The target is an IS3 family transposase from Bacillota, or possibly one domain of it: MESFLPNRRIKKWLTDVTEFKYYEGPEIHKVYLSAILDLYDRRIVSYVISDTNDLNLAFDTFDQAIETEPEVHPLFHSDRGFQYTHQNFYKRIVEAGMTQSMSRVGKCIDNGPMEGFWGMIKREKYYSKKFTSRTELVAMIENYMDYYNNGRYQRKFGMATLFLTKIIRCCECCGVMAPIALDNEHPRI

The starting design is an 85-residue minibinder: DAEVEREVDRIERMARRFAARRRSPRPRVEARIVAEERSGGRSTALLRVSISAPGSPRVSYWLKVSSSRLAERLERRVRERFGRQ

Predicted starting complex, target first:
């Protein structure tokens, strides 16, 4: 199906929610992160951090993204979670001039880029330590989101994420290397 | 600066909508410079804007501005408008 489309920019946003835990003595607390990922440039458009995984988590994330990018009307994709199948979420999407898309039943692979992002933040910052306060955990999430959007080099994408993409390397200073997938310390052009 | 005040007013309207949905009378708003990009003697800056209220989620997004000076003024003005929480 998608293999019939020309190689054009795809205006598609993905969304999902993931969970983190922090520990206050014997108590285990949960924090939820909802985010919208732009598939074209792999940038996070907006995100919400909440203590509860409810409808408003998804609604707030969507509403913020629309306010941030009011002139963009992409295909909006999610899994079939209770929040995304809700009539009021569908209504929000349609009123924003977008088309809703959802993963096929039992086919989690359709939301793969969003799950890849969850994997990155968790492998890089979450699994290596136990967080002992909400403040500490939220700070990690916010710092990673800033890092991801503005400073993380993405080998697949070939440059730093959108907002700071022009300052990867200077070609006149260092015999500039195109961002490449060959070798991190041995650039080949 | 009129550009700074227009952006502060936009942020305030977003915060007011957030507060109305959550029945919170005093949303907390933070703006923080998180990155700068310099090219040819010009700089652009990136602010993270966060809106929250007691018992409510924290909503975050980024705002790109045309200079570091403008970003500093915007950060200050947001702190002045929303800093007593």
């Amino acid at each position: 199906m998608e293999s019939f489309l020309p190689n054009r920019r795809i205006k598609k946003w993905l969304t999902d929610v993931t969970e983190f835990k922090y520990y206050e003595g014997p108590e285990i607390h949960k924090v939820y992160l909802s985010a919208i990922l732009d598939l074209y440039d792999r940038r996070i458009v907006s995100y919400v951090i909440s203590d509860t995984n409810d409808l408003n988590l998804a609604f707030d994330t969507f509403d913020q993204a629309i306010e941030t990018e009011p002139e963009v009307h992409p295909l909006f994709h999610s899994d079939r979670g209770f929040q995304y199948t809700h009539q009021n979420f569908y209504k929000r999407i349609v009123e924003a001039g977008m088309t809703q898309s959802m993963s096929r039943v039992g086919k989690c692979i359709d939301n793969g880029p969003m799950e890849g992002f969850w994997g990155m933040i968790k492998r890089e910052k979450y699994y290596s330590k136990k967080f002992t306060s909400r403040t500490e955990l939220v700070a990690m999430i916010e710092n990673y989101m800033d890092y991801y959007n503005n400073g993380r080099y993405q080998r697949k994408f070939g440059m730093a994420t959108l907002f700071l993409t022009k300052i990867i390397r200077c070609c006149e200073c260092c015999g500039v290397m195109a961002p490449i997938a060959l070798d991190n310390e041995h650039p080949r052009i | 600066d009129a550009e700074v005040e227009r952006e502060v007013d936009r942020i305030e309207r977003m915060a007011r909508r957030f507060a109305a949905r959550r029945r919170s009378p005093r949303p907390r708003v933070e703006a923080r410079i998180v990155a700068e990009e310099r090219s040819g003697g010009r700089s652009t800056a990136l602010l993270r804007v966060s809106i929250s209220a007691p018992g409510s989620p924290r909503v975050s997004y980024w705002l790109k501005v045309s200079s570091s000076r403008l970003a500093e003024r915007l950060e200050r003005r947001v702190r002045e408008r929303f800093g007593r929480q």

The site centres on a target strand, Ile44 to Ser50, which pairs with the binder's third strand. On one side, a target helix carrying Asp60, Gln64 and Glu67 faces the binder's first helix. On the other lie the target's Glu142, Met145, Asp146 and Asn149.

All structures and effects on binding here are computed, not measured. Each candidate is built on and compared with the template, the best design so far.

## Candidate 1: Y61N

Problem: The binder's Tyr61, on strand 3, packs against target Gln64 and Thr68. Predict the effect of Y61N on complex formation.

Solution: Complex formation is predicted to be disfavoured, and no reliable pose emerges. Asparagine may replace the ring's packing poorly, and it is a weak strand former. The template stays.

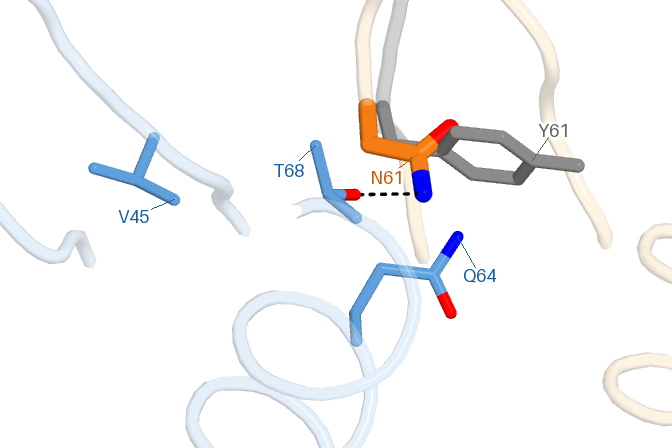
Y61N beside target Val45, Gln64 and Thr68, with the old side chain gray, the new one orange and target residues blue. In every panel, a dashed line is a polar contact in that particular model; a bond that most other predictions lack is treated as absent in the text.

## Candidate 2: P57K+S60Y

Problem: The binder's loop residue Pro57 rests on target Val48 and Ser50, while its Ser60, on strand 3, pairs backbones with target Tyr47. Would P57K+S60Y tighten or loosen the grip?

Solution: It is predicted to loosen it greatly, leaving the pose uncertain. Tyrosine may crowd the paired strands, or losing proline may relax the loop, but the two effects cannot be separated. Neither substitution is kept.

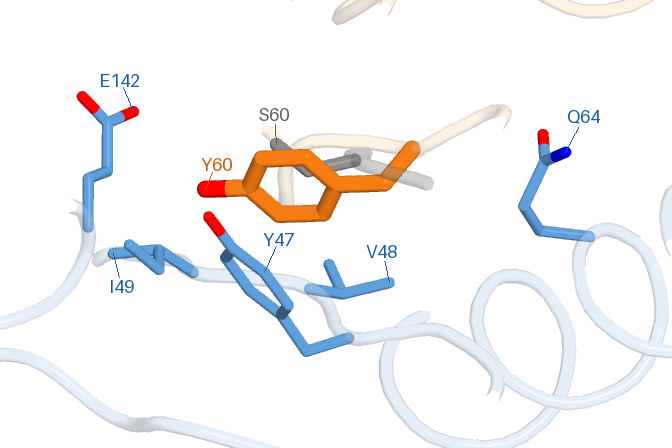
S60Y overlaid on the template's pose, near target Tyr47, Val48 and Glu142.

## Candidate 3: L46R+R48E

Problem: On binder strand 2, Leu46 touches target Asn150 and Phe163, and Arg48 forms salt bridges with target Glu142 and Asp146. Would L46R+R48E change how the binder binds?

Solution: Yes, it is predicted to bind far more weakly, with no dependable pose. Glu48 would face two like charges, and Arg46 puts a charge where a hydrophobic side chain packed. Either could be responsible, and both are dropped.

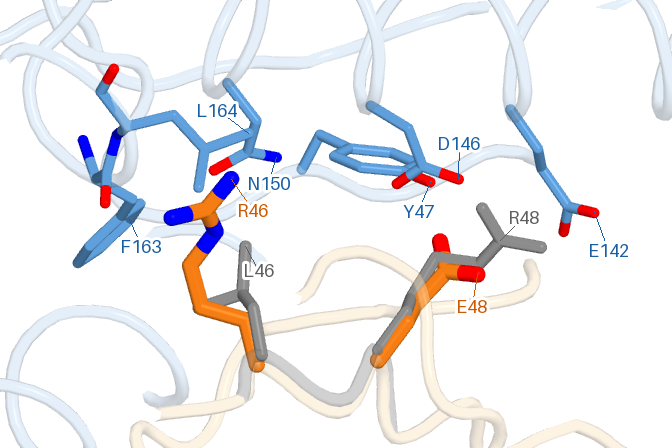
L46R+R48E overlaid on the template's pose, near target Glu142, Asp146, Asn150 and Phe163.

## Candidate 4: M14W+E36K

Problem: The binder's Met14, on helix 1, leans on target Glu67, while its Glu36, on strand 1, has no lasting target contact. What would you anticipate from M14W+E36K?

Solution: A large decline in predicted binding, without a trustworthy pose. Tryptophan may be too bulky between the helices, though the charge reversal could also matter. The template is unchanged.

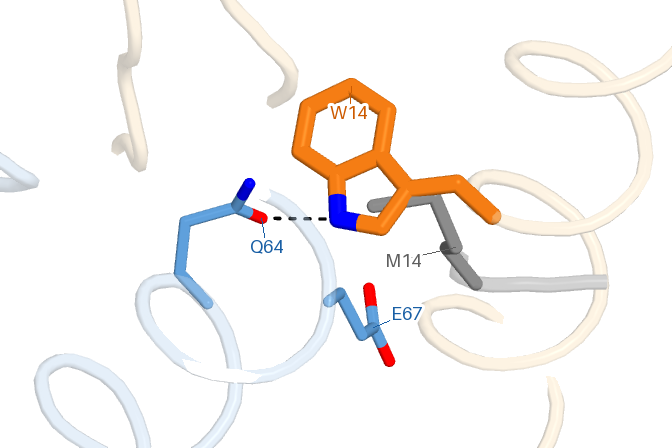
M14W beside target Gln64 and Glu67.

## Candidate 5: R38W

Problem: The binder's Arg38, on strand 1, makes no consistent contact with the target. Predict how R38W affects complex formation.

Solution: Complex formation is predicted to be strongly disfavoured, and the binder cannot be placed reliably. The contacts do not explain this, although an effect on the binder's own fold is possible. Arg38 stays.

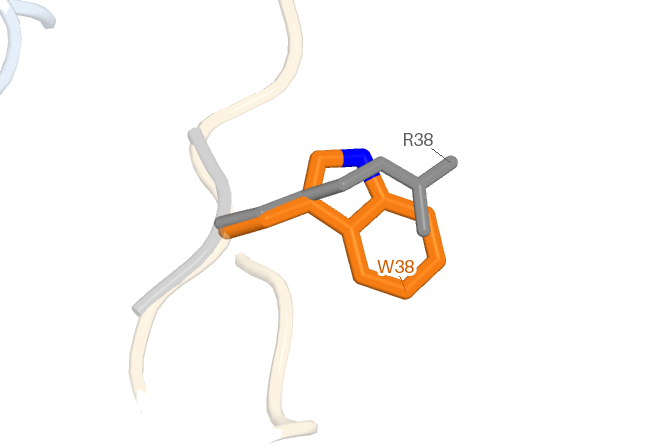
R38W overlaid on the template's pose, with no target residue near enough to draw.

## Candidate 6: R22Y

Problem: The binder's Arg22, on helix 1, touches target Asn56 and forms a salt bridge with target Asp60. Would R22Y tighten or loosen the grip?

Solution: It is predicted to tighten it greatly. Tyr22 both packs against and hydrogen-bonds to target Asp60. Elsewhere, binder Ala35, Glu37 and Leu46 gain contacts with target Asn150, Gln154 and Tyr153, respectively. A rigid ring that keeps a polar link may seat the whole binder better than flexible arginine does. This candidate becomes the template.

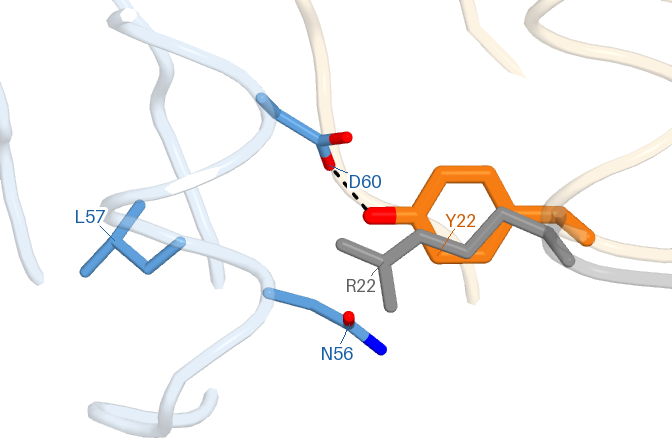
R22Y beside target Asn56, Leu57 and Asp60.

## Candidate 7: W62F

Problem: The binder's Trp62, on strand 3, lies against target Ile44, Tyr47, Met145, Asp146 and Asn149, and hydrogen-bonds to Asp146. Would W62F change how the binder binds?

Solution: Yes, it is predicted to bind more strongly. Phe62 gives up that hydrogen bond but touches the same five residues and gains a backbone hydrogen bond with target Val45. The smaller ring probably still fills this partly hydrophobic patch while letting the strands pair further. W62F joins the template.

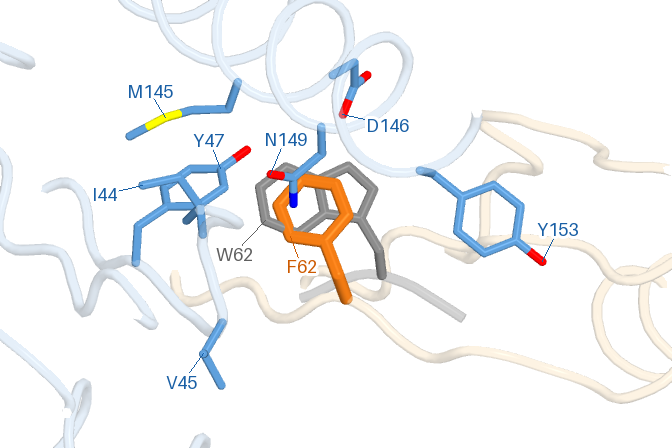
W62F among target Ile44, Val45, Tyr47, Met145, Asp146 and Asn149.

## Candidate 8: E37R+Y61T

Problem: In the template, binder Glu37 on strand 1 touches target Tyr153, and binder Tyr61 packs on target Ser46 and Thr68. What would you anticipate from E37R+Y61T?

Solution: An improvement in predicted binding. Arg37 keeps its contact with target Tyr153 and adds a hydrogen bond to that residue's backbone. Thr61 hydrogen-bonds to target Thr68 and the Val45 backbone, and packs against Ser46 and Gln64. Unlike asparagine, threonine favours strands, which may help here. Neither substitution can be credited alone, and both enter the template.

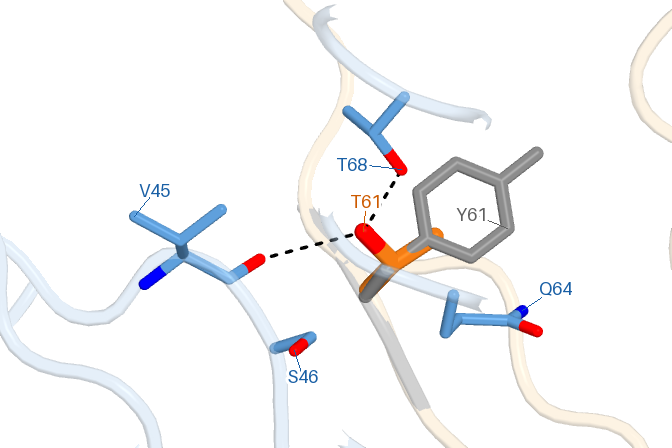
Y61T beside target Val45, Ser46, Gln64 and Thr68.

## Candidate 9: R10W

Problem: The binder's Arg10, on helix 1, packs on target Glu67 and hydrogen-bonds to its backbone. Predict the effect of R10W on complex formation.

Solution: Complex formation is predicted to be disfavoured. Trp10 keeps both interactions and also reaches target Thr68, but binder Arg13 stops packing on Glu67. The large ring may disturb how the helix sits. Arg10 is retained.

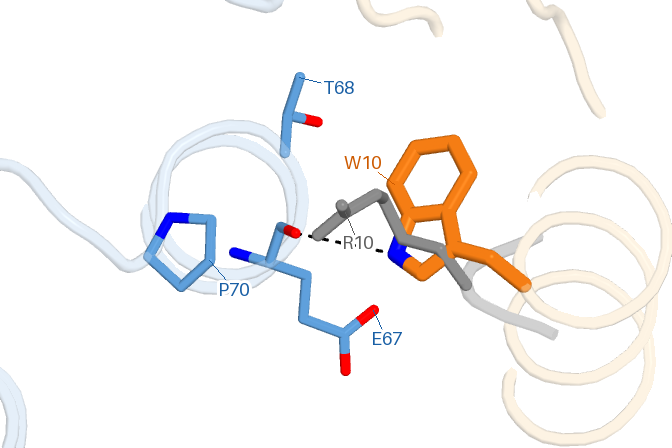
R10W beside target Glu67, Thr68 and Pro70.

## Candidate 10: Y22V+P57Y

Problem: Binder Tyr22 packs against and hydrogen-bonds to target Asp60, and binder Pro57 touches target Ser50. Would Y22V+P57Y tighten or loosen the grip?

Solution: It is predicted to loosen it greatly. Val22 has no stable target contact. Tyr57 packs on target Val48, Ser50 and Asp60 and hydrogen-bonds to Asp60 and the Asn56 backbone, yet binder Arg13, Arg17 and Glu36 lose contacts. Removing Tyr22 is a plausible cause, though losing proline may contribute. The template stands.

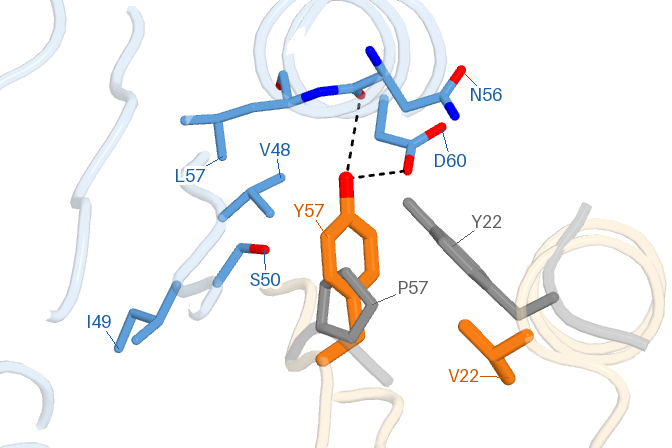
Y22V+P57Y near target Val48, Ser50, Asn56 and Asp60.

## Candidate 11: L63A

Problem: The binder's Leu63, on strand 3, rests against target Thr68. Would L63A change how the binder binds?

Solution: Yes, it is predicted to bind more weakly. Ala63 no longer reaches the target, and binder Phe62 loses its backbone bond with target Val45, although binder Arg48 regains target Glu142. Leucine's bulk probably steadies this end of the paired strands, and it stays.

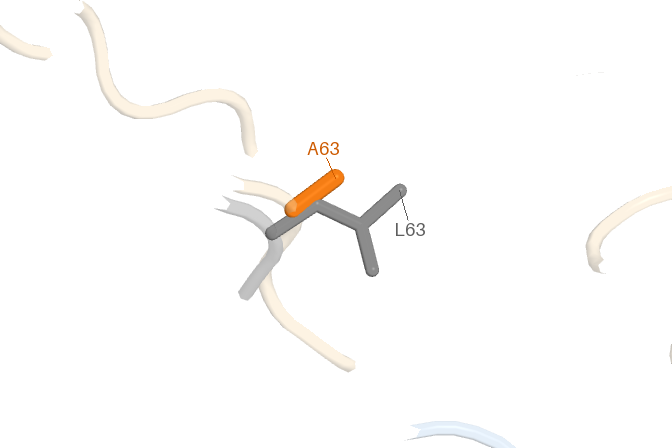
L63A with the old binder overlaid on the new pose and no target residue near enough to draw.

## Candidate 12: S60N

Problem: The binder's Ser60 packs against target Tyr47 and pairs with its backbone. What would you anticipate from S60N?

Solution: Essentially no change in predicted binding. Asn60 preserves both interactions, while contacts elsewhere are traded. The pairing runs through the backbone, and this modest, neutral side chain apparently fits beside it. The template keeps Ser60.

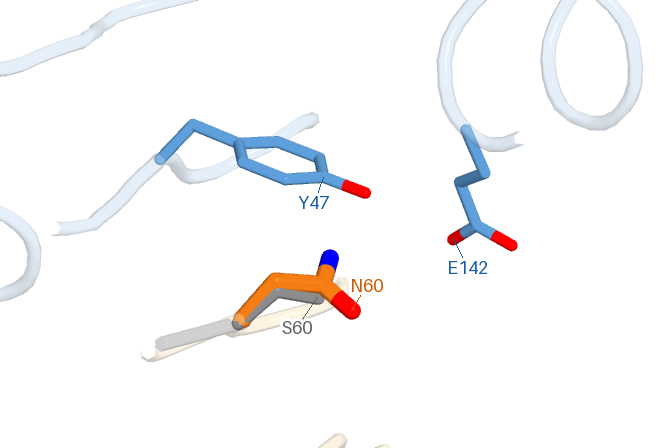
S60N beside target Tyr47 and Glu142.

## Candidate 13: S60T

Problem: Binder Ser60 still sits against target Tyr47, backbone to backbone. Predict how S60T affects complex formation.

Solution: Complex formation is predicted to be disfavoured. Thr60 keeps serine's contacts, but binder Arg48 no longer packs on target Tyr47, and binder Arg13 and Arg17 lose interactions. Branching close to the backbone may crowd neighbours in a way that serine and asparagine avoid. S60T is set aside.

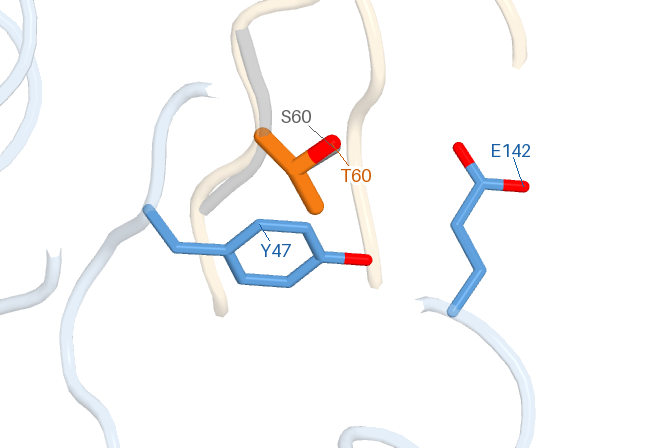
S60T beside target Tyr47 and Glu142.

## Candidate 14: R17K

Problem: The binder's Arg17, on helix 1, touches target Asp63, hydrogen-bonds to Gln64 and forms a salt bridge with Glu67. Would R17K tighten or loosen the grip?

Solution: Neither, by the prediction. Lys17 holds only the salt bridge, which suggests that the other two contacts are dispensable or offset elsewhere. Arg17 remains in the template.

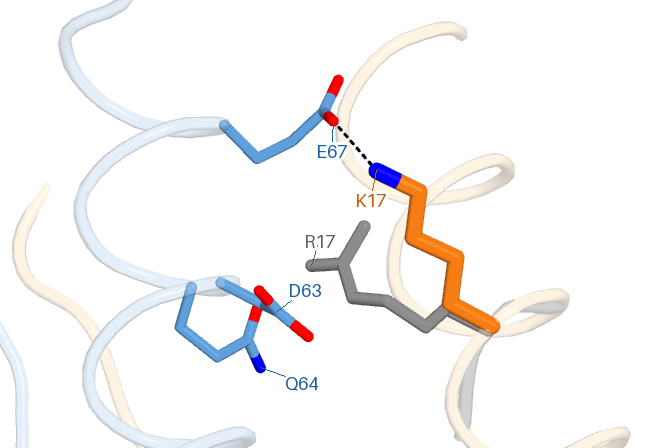
R17K beside target Asp63, Gln64 and Glu67.

## Candidate 15: F62V+K64R

Problem: Binder Phe62 covers the target patch around Ile44, Tyr47 and Met145 and pairs with Val45, while binder Lys64, also on strand 3, only grazes target Tyr153. Would F62V+K64R change how the binder binds?

Solution: Yes, it is predicted to bind more weakly, and in a different pose. Val62 touches just target Tyr47 and Glu142, and Arg64 finds no regular partner. Valine is probably too small for the patch, though its effect is not isolated. Both substitutions are discarded.

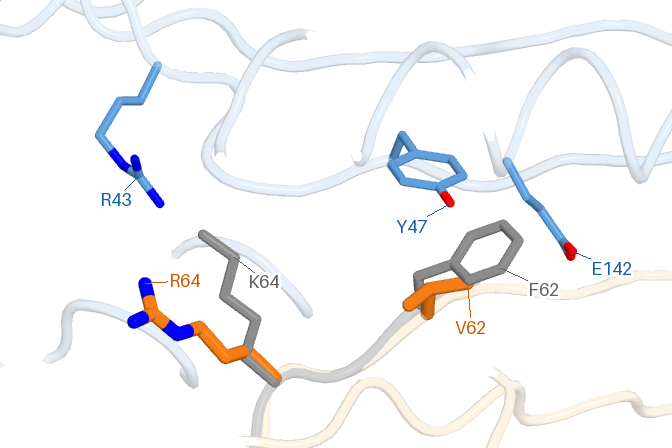
F62V+K64R with the old binder overlaid on the new pose, near target Arg43, Tyr47 and Glu142.

## Candidate 16: R10S

Problem: Binder Arg10 lies against target Glu67 and hydrogen-bonds to its backbone. What would you anticipate from R10S?

Solution: Essentially no change in predicted binding. Ser10 loses the packing but still hydrogen-bonds to target Glu67. Taken with R10W, this suggests that the position tolerates a small polar residue better than a bulky ring. The template stays.

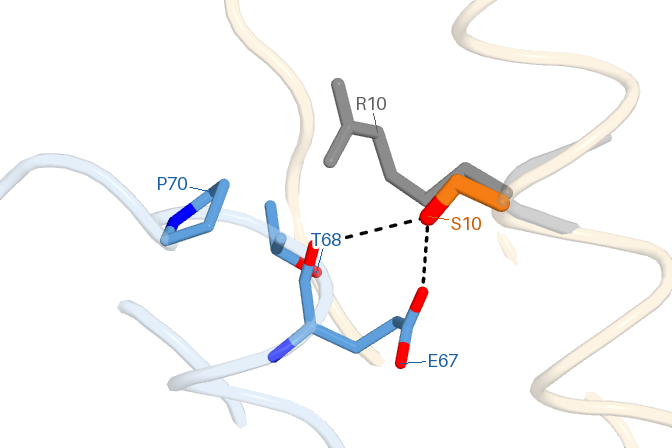
R10S beside target Glu67, Thr68 and Pro70.

## Candidate 17: S60E

Problem: Binder Ser60 touches target Tyr47 within the strand pairing. Predict the effect of S60E on complex formation.

Solution: Complex formation is predicted to be strongly disfavoured, and no convincing pose remains. Glutamate would bring a negative charge near target Glu142, so repulsion is a likely cause, given that neutral asparagine is tolerated. Ser60 stays.

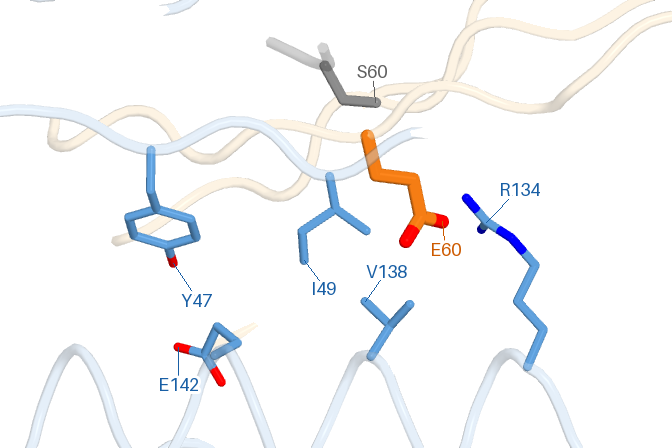
S60E near target Tyr47, Ile49, Arg134, Val138 and Glu142.

## Candidate 18: R17N+V59M

Problem: Binder Arg17 engages target Asp63, Gln64 and Glu67, and binder Val59, on strand 3, packs on target Val48, Asp60 and Gln64. Would R17N+V59M tighten or loosen the grip?

Solution: Neither, as modelled. Asn17 makes no lasting target contact, while Met59 touches the same three residues as valine. Arg17 may be dispensable, or methionine may compensate for its loss. The template is unchanged.

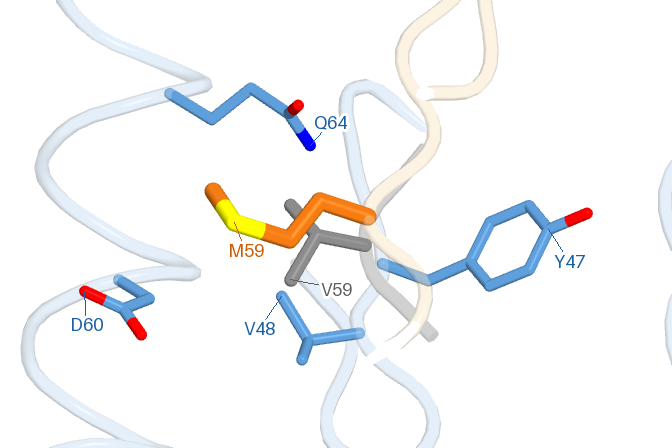
V59M beside target Tyr47, Val48, Asp60 and Gln64.

## What the target wants

The best design is candidate 8, which carries R22Y+E37R+Y61T+W62F and is predicted to bind far better than the starting design.

Its sequence is: DAEVEREVDRIERMARRFAARYRSPRPRVEARIVAERRSGGRSTALLRVSISAPGSPRVSTFLKVSSSRLAERLERRVRERFGRQ

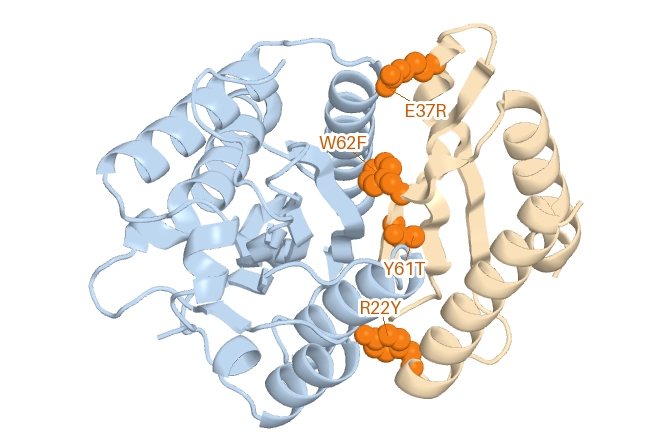
The final complex, with the target pale blue, the binder pale orange and the side chains that differ from the start as orange spheres.

The predictions favour a binder whose third strand pairs, through positions 58 to 62, with target Ile49, Tyr47 and Val45. Binder position 62 suits an aromatic ring, phenylalanine more than tryptophan, against target Ile44, Tyr47 and Met145. Position 63 prefers leucine to alanine against target Thr68. Position 60 needs a small, neutral side chain without branching next to the backbone, such as serine or asparagine. Thr61 and Arg37 are favoured as a pair, supplying hydrogen bonds to target Thr68 and Tyr153.

On the binder's helix, the clearest preference is for Tyr22 against target Asp60, while positions 10 and 17 accept serine and lysine, respectively. Binder Arg48 and Arg58 complement target Asp146 and Glu142, and Leu46 packs on target Tyr153.

The predictions argue against glutamate or threonine at binder position 60, asparagine at 61, and tryptophan at 10 or 38. With less certainty, because these substitutions come only in pairs, they also discourage reversing the charge at 48, replacing Leu46 or Pro57, enlarging Met14, placing tyrosine at 60, and shrinking the rings at 22 or 62 to valine.